Design review: a nanobody against the UPF0235 protein Desaf_3000

A glutamate stands out at this site, an acidic side chain on a strand among leucines, a valine and a proline. It belongs to the target, the UPF0235 protein Desaf_3000 from Desulfovibrionaceae, and the binder is a nanobody. Every structure here is a model, and every gain, loss or tie is a computed estimate, not a measurement.

Target sequence: MKRSSATSAASALPGCVISIEPGVWRLNIWVQPGANRNEPVGLYQDCCKIKLSAPPVDNKANKALVVYIAGLLGLRKNQVLLENGLTSRRKSLLIHSATEPKWSAVMMD

Starting nanobody: QVQLQESGGGLVQAGGSLRLSCAASGSISEPALMTWYRQAPGKQREWVATMFITGGIYYASSVEGRFTLSRDNAKNTVYLQMNSLKPEDTAVYYCNLRQQLGVYWGQGTQVTVSS

Folding the sequences together gives this model.
């Protein structure tokens, strides 16, 4: 018996996540630096807003974001790539994974 | 700054094989993502295969089982081994590198599969 999974491709993606190609997604982030701790705070425009505690130097904040997002999604650091936004609060990350990540982990509950 | 150079394209009969190379010059920082795309005349660019340099490899369903993506560990070179070629594989093949704050494209290499 054949099974079709045509409806499994239906997008239930949050507004901050775009499917690029199989196994690869783009996650748009708005960073609020200087927080007491790292935490997601929900959608802000077309971005997931993330508070970061990292110091205000761009390289340290970017590294902290990548590590934090990878941890939230249960991924290794090498599965997360900062595509855009080295000096901007608005950042784009490429996420690669064999299975779709649980995006609720980067959203406010 | 990174420059990409594809090579290995050519004319081949259906059922044949070709091996494409994408050589990167300049600095590559990890994480990085190497992707092959192809574009036939009059058609939109189509995703073929992607490698995270230190991670997984993914293929389009139209090429899975026939194409194999690999890397020379000592070199900044990614290979696309293309077996059991079909006329529908005829296209210009482009390699693409995405790394932290850099997206780079090669100029493309022509693959022509005759029946």
């Amino acid at each position: 018996m054949k099974r079709s999974s045509a409806t499994s491709a239906a997008s239930a993606l949050p507004g901050c996540v775009i499917s690029i190609e199989p196994g690869v997604w783009r996650l748009n982030i708005w960073v609020q630096p200087g927080a007491n701790r790292n935490e997601p705070v929900g959608l802000y425009q077309d971005c997931c807003k993330i508070k970061l505690s990292a110091p205000p130097v761009d390289n340290k904040a970017n590294k902290a974001l990548v590590v934090y997002i990878a941890g939230l999604l249960g991924l290794r650091k090498n599965q997360v790539l900062l595509e855009n936004g080295l000096t901007s609060r608005r950042k784009s990350l490429l996420i690669h994974s064999a299975t779709e990540p649980k995006w609720s982990a980067v959203m406010m509950d | 700054q990174v420059q990409l150079q594809e090579s290995g394209g050519g004319l081949v009969q259906a059922g044949g094989s070709l091996r494409l190379s994408c050589a990167a010059s300049g600095s590559i920082s990890e994480p990085a993502l190497m992707t092959w795309y192809r574009q036939a005349p009059g058609k939109q660019r189509e995703w073929v295969a992607t490698m995270f340099i230190t991670g997984g490899i993914y293929y389009a369903s139209s090429v899975e089982g026939r194409f194999t993506l690999s890397r020379d560990n000592a070199k900044n070179t990614v290979y696309l081994q293309m077996n059991s070629l079909k006329p529908e594989d005829t296209a210009v093949y482009y390699c693409n590198l995405r790394q932290q704050l850099g997206v780079y494209w090669g100029q493309g290499t022509q693959v022509t599969v005759s029946s």

Residues are numbered sequentially along each chain, not by an antibody scheme. The glutamate is target E21, and it begins hydrogen-bonded to binder Y37, W47 and T50. In the binder's loops, P31 of CDR1 rests on target N78 and L81, and F52 of CDR2 on target Q79 and H96. In CDR3, R98, Q100 and L101 meet target L94, L82 and L86, respectively. All replacements are in the binder, and each round builds on the best design so far.

Round 1. The L101->F + V103->E variant is dropped, with worse predicted binding. Both positions lie in CDR3, where L101 touches target L86 and V103 has no lasting partner. The variant cannot be placed reliably on the target, so the effects of the larger ring and the added charge remain unresolved.

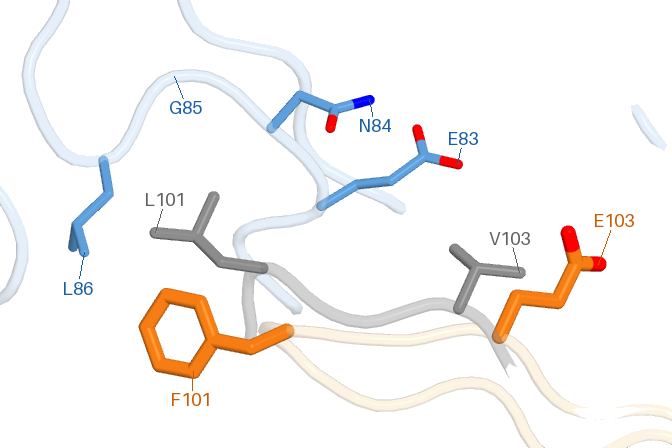
L101->F + V103->E near target E83, N84 and L86, with old side chains in gray, new ones in orange and target residues in blue. Throughout, dashed lines are the polar contacts of just the one model drawn; the text counts only contacts that most of the models share.

Round 2. For mutant L33->F + Y58->R + L101->V, predicted binding is diminished. Beforehand, L33 in CDR1 grazes target L81, Y58 in CDR2 grazes target P22 and H96 to A98, and L101 meets target L86. All three loops change at once and no dependable binding mode emerges, so no single replacement can be blamed. The starting design stays.

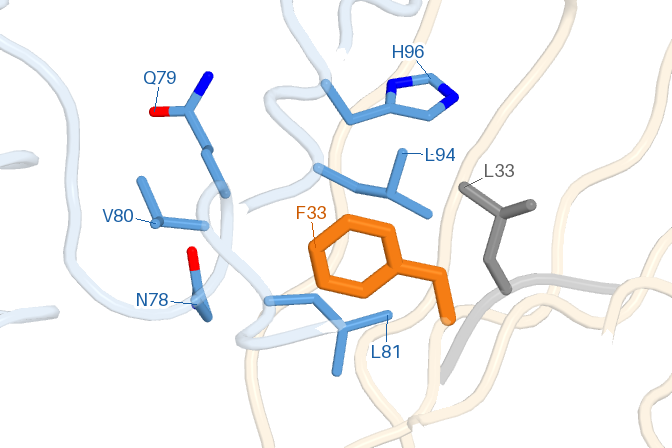
L33->F beside target N78, Q79, L81, L94 and H96.

Round 3. Binding is evaluated for F52->L, which is predicted to help. The CDR2 phenylalanine spans target Q79 and H96, whereas leucine keeps only H96. Its neighbours take up the work, with binder I53 reaching target H96 and binder T54 reaching target Q79. The smaller hydrophobic side chain probably lets the loop settle more fully against the surface. L52 is carried forward.

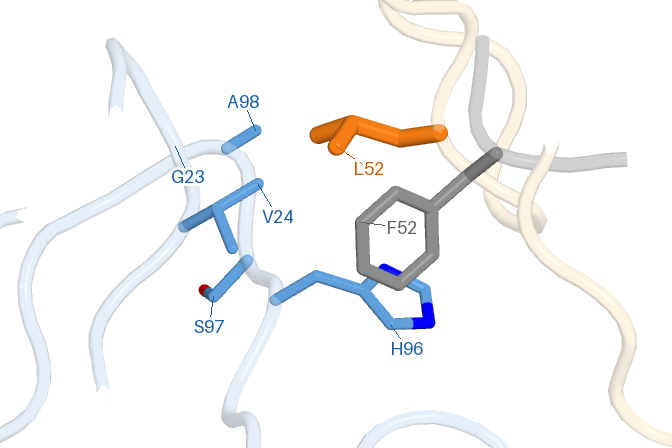
F52->L near target G23, V24, H96 and S97, with the old binder superimposed on the new pose.

Round 4. The L101->P + G102->L variant is predicted to bind far worse and is discarded. In the best design so far, L101 lies against target L82 and L86 and makes a backbone-to-backbone hydrogen bond with L82, while G102 only brushes L82. The variant has no trustworthy pose. Proline lacks an amide hydrogen and restricts the backbone, which could disrupt that pairing, though losing the flexible glycine may matter as much.

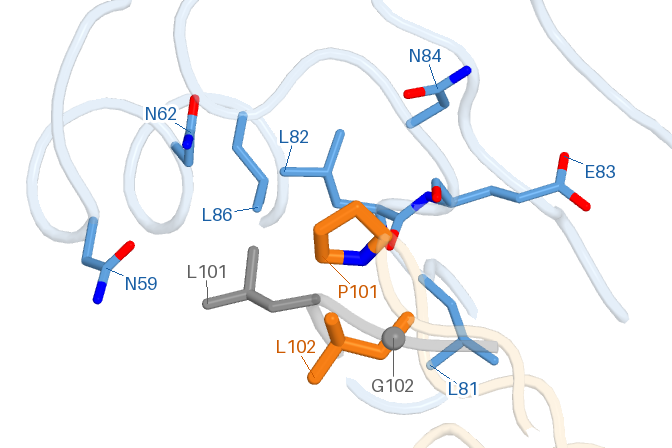
L101->P + G102->L overlaid on the earlier design's pose, near target L82, E83, N84 and L86.

Round 5. With L52->A + L101->E, predicted binding is greatly diminished, and the model finds no convincing placement. Alanine removes most of the side chain that covers target H96, and glutamate puts a charge where leucine meets target L82 and L86. Either could account for the loss, and neither is kept.

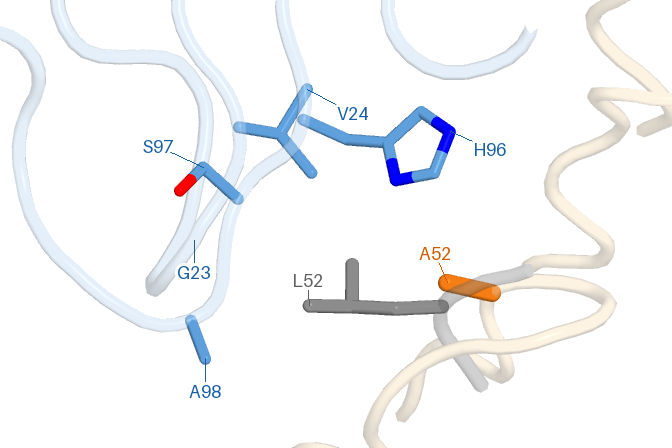
L52->A overlaid on the earlier design's pose, near target V24, H96 and S97.

Round 6. L52->F + R98->T is predicted to hurt binding badly and is rejected. L52 gives up its fit against target H96 and R98 its reach to target L94, with no reliable pose to replace them. Since F52 is the original residue, this variant is simply the starting design with T98. That points to the long arginine as a support for the pose, one that a short threonine probably cannot supply.

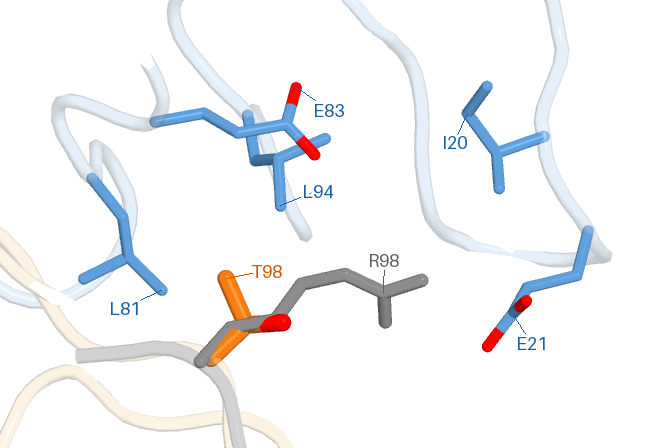
R98->T overlaid on the earlier design's pose, near target E21, L81 and L94.

Round 7. The I53->S + Y58->F variant is a keeper, predicted to bind better. I53 only leans on target H96, while serine keeps that contact and hydrogen-bonds to H96 and to the backbone of target N78. Without its hydroxyl, the ring at 58 extends its contact from target P22 to G23 and A98. Binder L33 also reaches target H96. Both changes look chemically sensible, but their contributions cannot be separated.

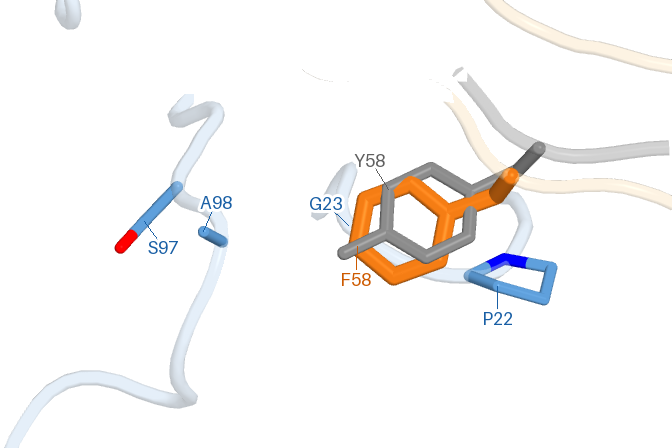
Y58->F beside target P22, G23, S97 and A98.

Round 8. Mutant E30->D + F58->L + L101->F shows diminished predicted binding and is set aside. Position 30 in CDR1 has no stable target partner with either acid. L58 merely skims target P22 and G23, where the ring lies firmly on both and on A98. F101 still meets target L82 and L86, but the backbone hydrogen bond to L82 is absent. The loss may come from either weakened anchor.

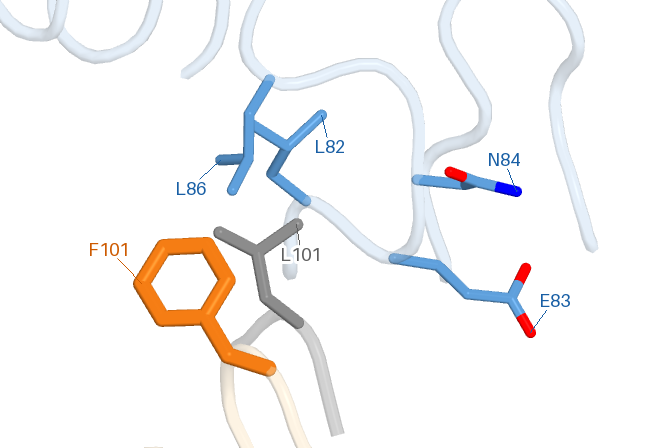
L101->F beside target L82, E83, N84 and L86.

Round 9. Binding is evaluated for F58->Q + L101->F, and the prediction is that the pair hurts. This time F101 retains the backbone bond and both leucine contacts, and adds target N62. Q58, however, hardly reaches target P22, and binder L52 loses target S97. The CDR2 side is therefore the likelier source of the decline. Neither replacement goes forward.

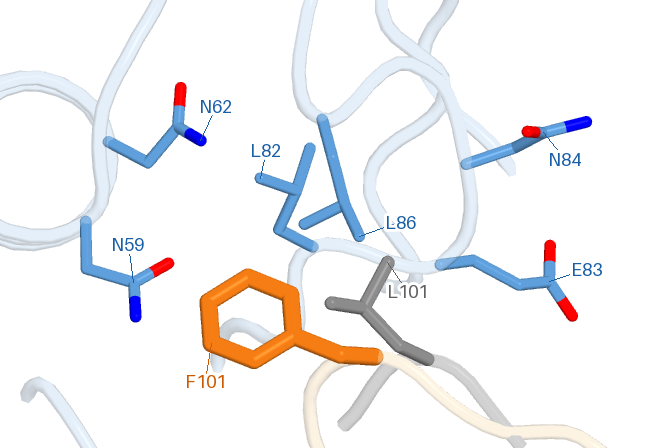
L101->F with target N62, L82, N84 and L86.

Round 10. The L33->I + G56->T + Q100->S variant is kept, with better predicted binding. I33 holds target V24 and H96 but releases L81. T56 gives CDR2 a contact with target A98 that glycine lacks. S100 also leaves target L81, while preserving the hydrogen bond to the backbone of target L82, and binder T35 now rests against target E21. The added contacts may outweigh those lost at L81, but the credit belongs to the set.

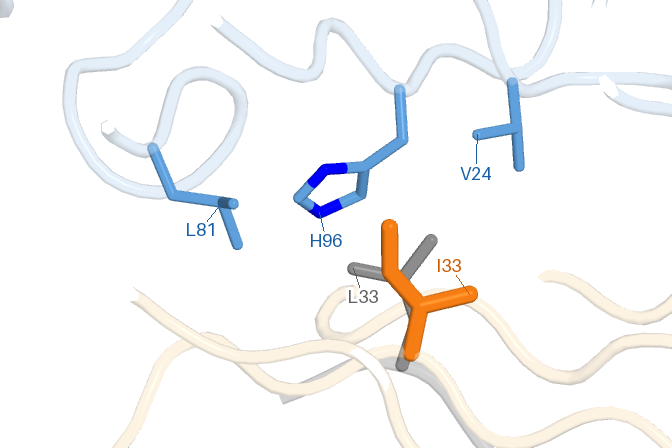
L33->I near target V24, L81 and H96.

Round 11. For mutant L52->E + R98->F, predicted binding falls sharply and the pose becomes uncertain. L52 lies on target H96 and S97, where a carboxylate may be costly to bury. R98 touches target L94 but sits close to the like charge of target R26. Phenylalanine would remove that repulsion, yet any benefit is invisible in this pair, which is dropped.

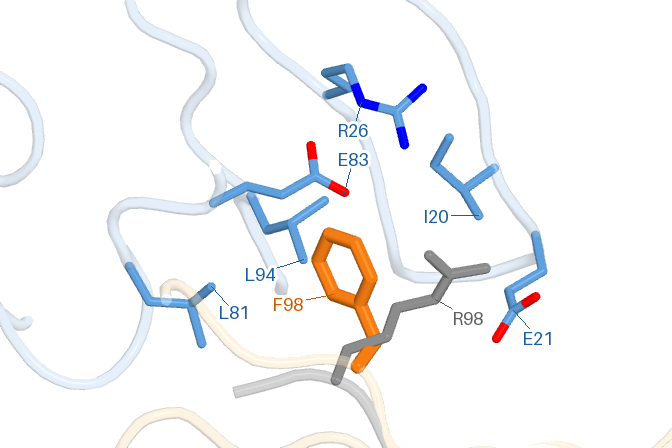
R98->F overlaid on the earlier design's pose, near target E21, R26 and L94.

Round 12. S53->G + F58->L + L101->F is predicted neither to help nor to hurt appreciably. G53 bonds to target H96 through its backbone but loses target N78, and L58 again only skims target P22 and G23. Binder T56 loses target A98, and binder S100 its bond to target L82. F101 keeps its own backbone bond and spreads onto target E83 and N84, which may offset those losses. The best design so far stands.

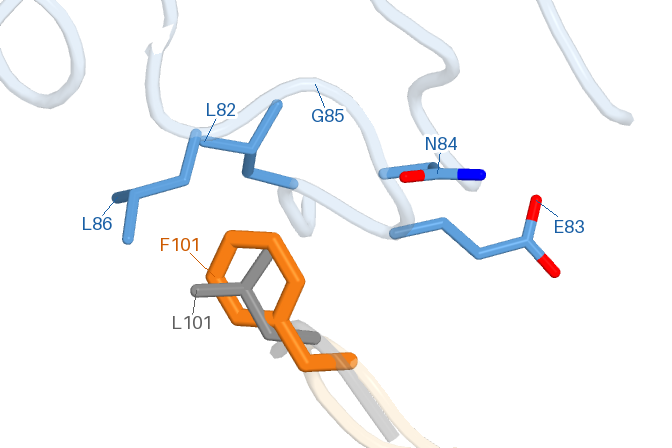
L101->F alongside target L82, E83, N84 and L86.

Round 13. The T35->Y + L52->W variant is dropped, predicted to bind far worse. T35 in CDR1 touches and hydrogen-bonds to target E21, and L52 fits against target H96 and S97. Two bulky aromatics in their place leave no credible pose. Crowding is a reasonable explanation, though it could arise at either position.

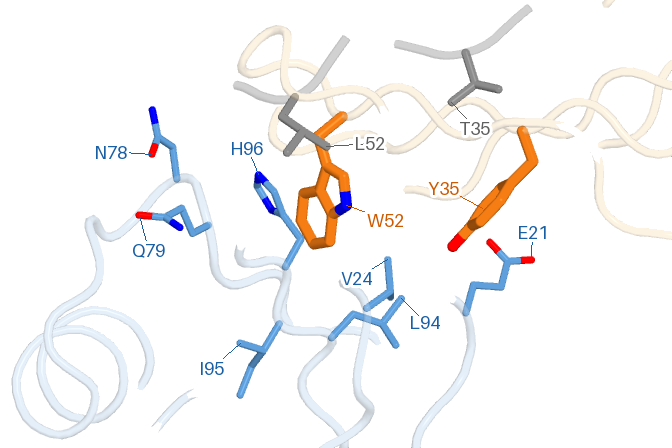
T35->Y + L52->W near target E21, V24, Q79 and H96.

Round 14. Mutant F58->S + Q99->L has much weaker predicted binding and is discarded. Serine is too short to reproduce the ring's coverage of target P22, G23 and A98, while Q99 in CDR3 has only a glancing contact with target L81 to lose. That makes position 58 the more obvious suspect, but there is no dependable pose to confirm it.

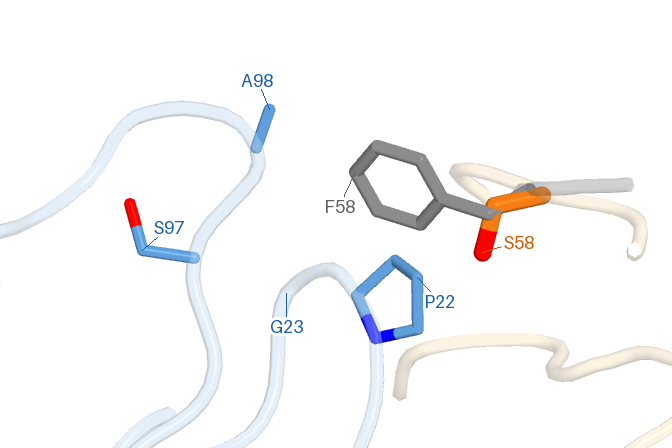
F58->S near target P22, G23, S97 and A98.

Round 15. Binding is evaluated for F58->Q alone, which is predicted to hurt greatly. Glutamine makes only faint contact with target P22, G23, S97 and A98, and binder T56 slips off A98. This round isolates position 58. A flat, nonpolar ring seems to suit the target's proline and glycine much better than a flexible amide does, so F58 stays.

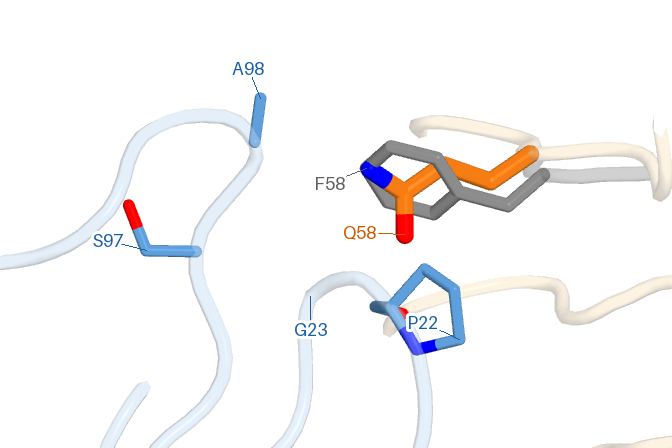
F58->Q beside target P22, G23, S97 and A98.

Round 16. The G102->R variant is rejected, with far worse predicted binding and no reliable placement. G102 has no persistent target contact, so lost contacts do not explain the result. CDR3 may need glycine's small size or backbone freedom next to L101, a reading that also fits the variant containing G102->L.

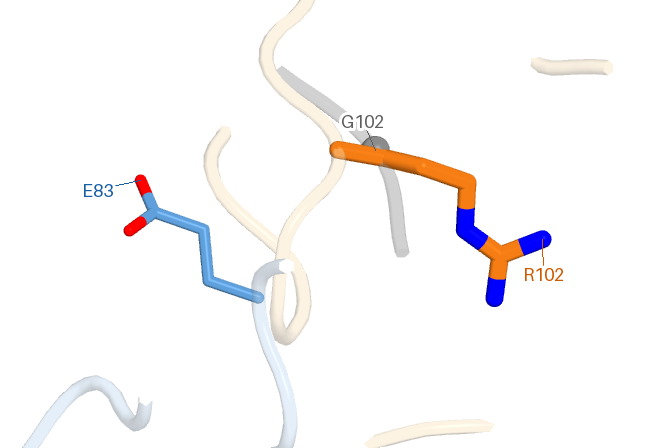
G102->R overlaid on the earlier design's pose, near target E83.

Round 17. For mutant T50->N + S53->A, predicted binding is enhanced, and both CDR2 replacements are kept. N50 preserves threonine's hydrogen bond to target E21 and adds one to the backbone of target P22, plausibly through its longer amide side chain. A53 gives up the bond to target N78 but still touches target H96 and bonds to it through the backbone. The serine hydroxyl thus appears dispensable here, although neither change is tested alone.

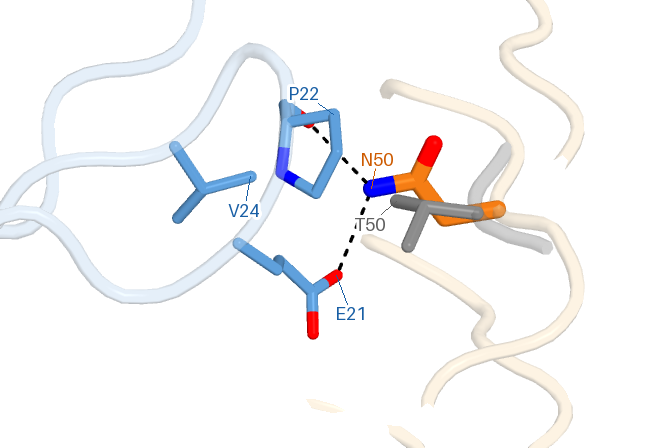
T50->N beside target E21, P22 and V24.

The round 17 design is the best overall. It carries L33->I + T50->N + F52->L + I53->A + G56->T + Y58->F + Q100->S, has a confidently modelled interface, and is predicted to bind far better than the start.

Final nanobody: QVQLQESGGGLVQAGGSLRLSCAASGSISEPAIMTWYRQAPGKQREWVANMLATGTIFYASSVEGRFTLSRDNAKNTVYLQMNSLKPEDTAVYYCNLRQSLGVYWGQGTQVTVSS

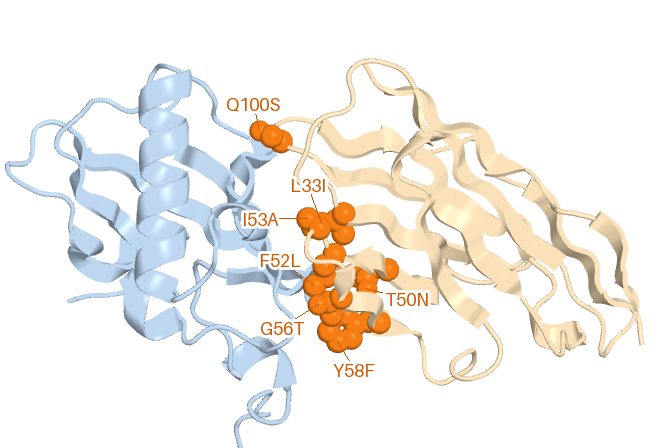
The whole final complex, with the target in pale blue, the binder in pale orange and side chains that differ from the start as orange spheres.

The predictions favor a binder that surrounds target E21 with polar partners: hydrogen bonds from T35, Y37 and N50, and a salt bridge from R98. That arginine also reaches target L94 and seems worth keeping despite nearby target R26. Binder W47 lies over target E21 and P22, and binder P31 over target N78 and L81.

Around target H96, the models favor modest side chains, with leucine at binder position 52, a small residue at 53 and isoleucine at 33. Binder T54 and T56 extend this surface to target Q79 and A98. The target's P22 and G23 loop is best served by phenylalanine at 58. Along target L82 and L86, the preferred arrangement is hydrogen bonding from S100 and L101 to the L82 backbone, a hydrophobic side chain at 101 and glycine at 102. Phenylalanine can fit at 101, but no variant containing it improves predicted binding.

The clearest predicted penalties are for glutamine at 58 and arginine at 102, each tested alone. Combined replacements also advise against removing R98, putting a charged, tiny or very large residue at 52, a bulky one at 35, or proline or glutamate at 101, though the individual responsibility of each is less certain.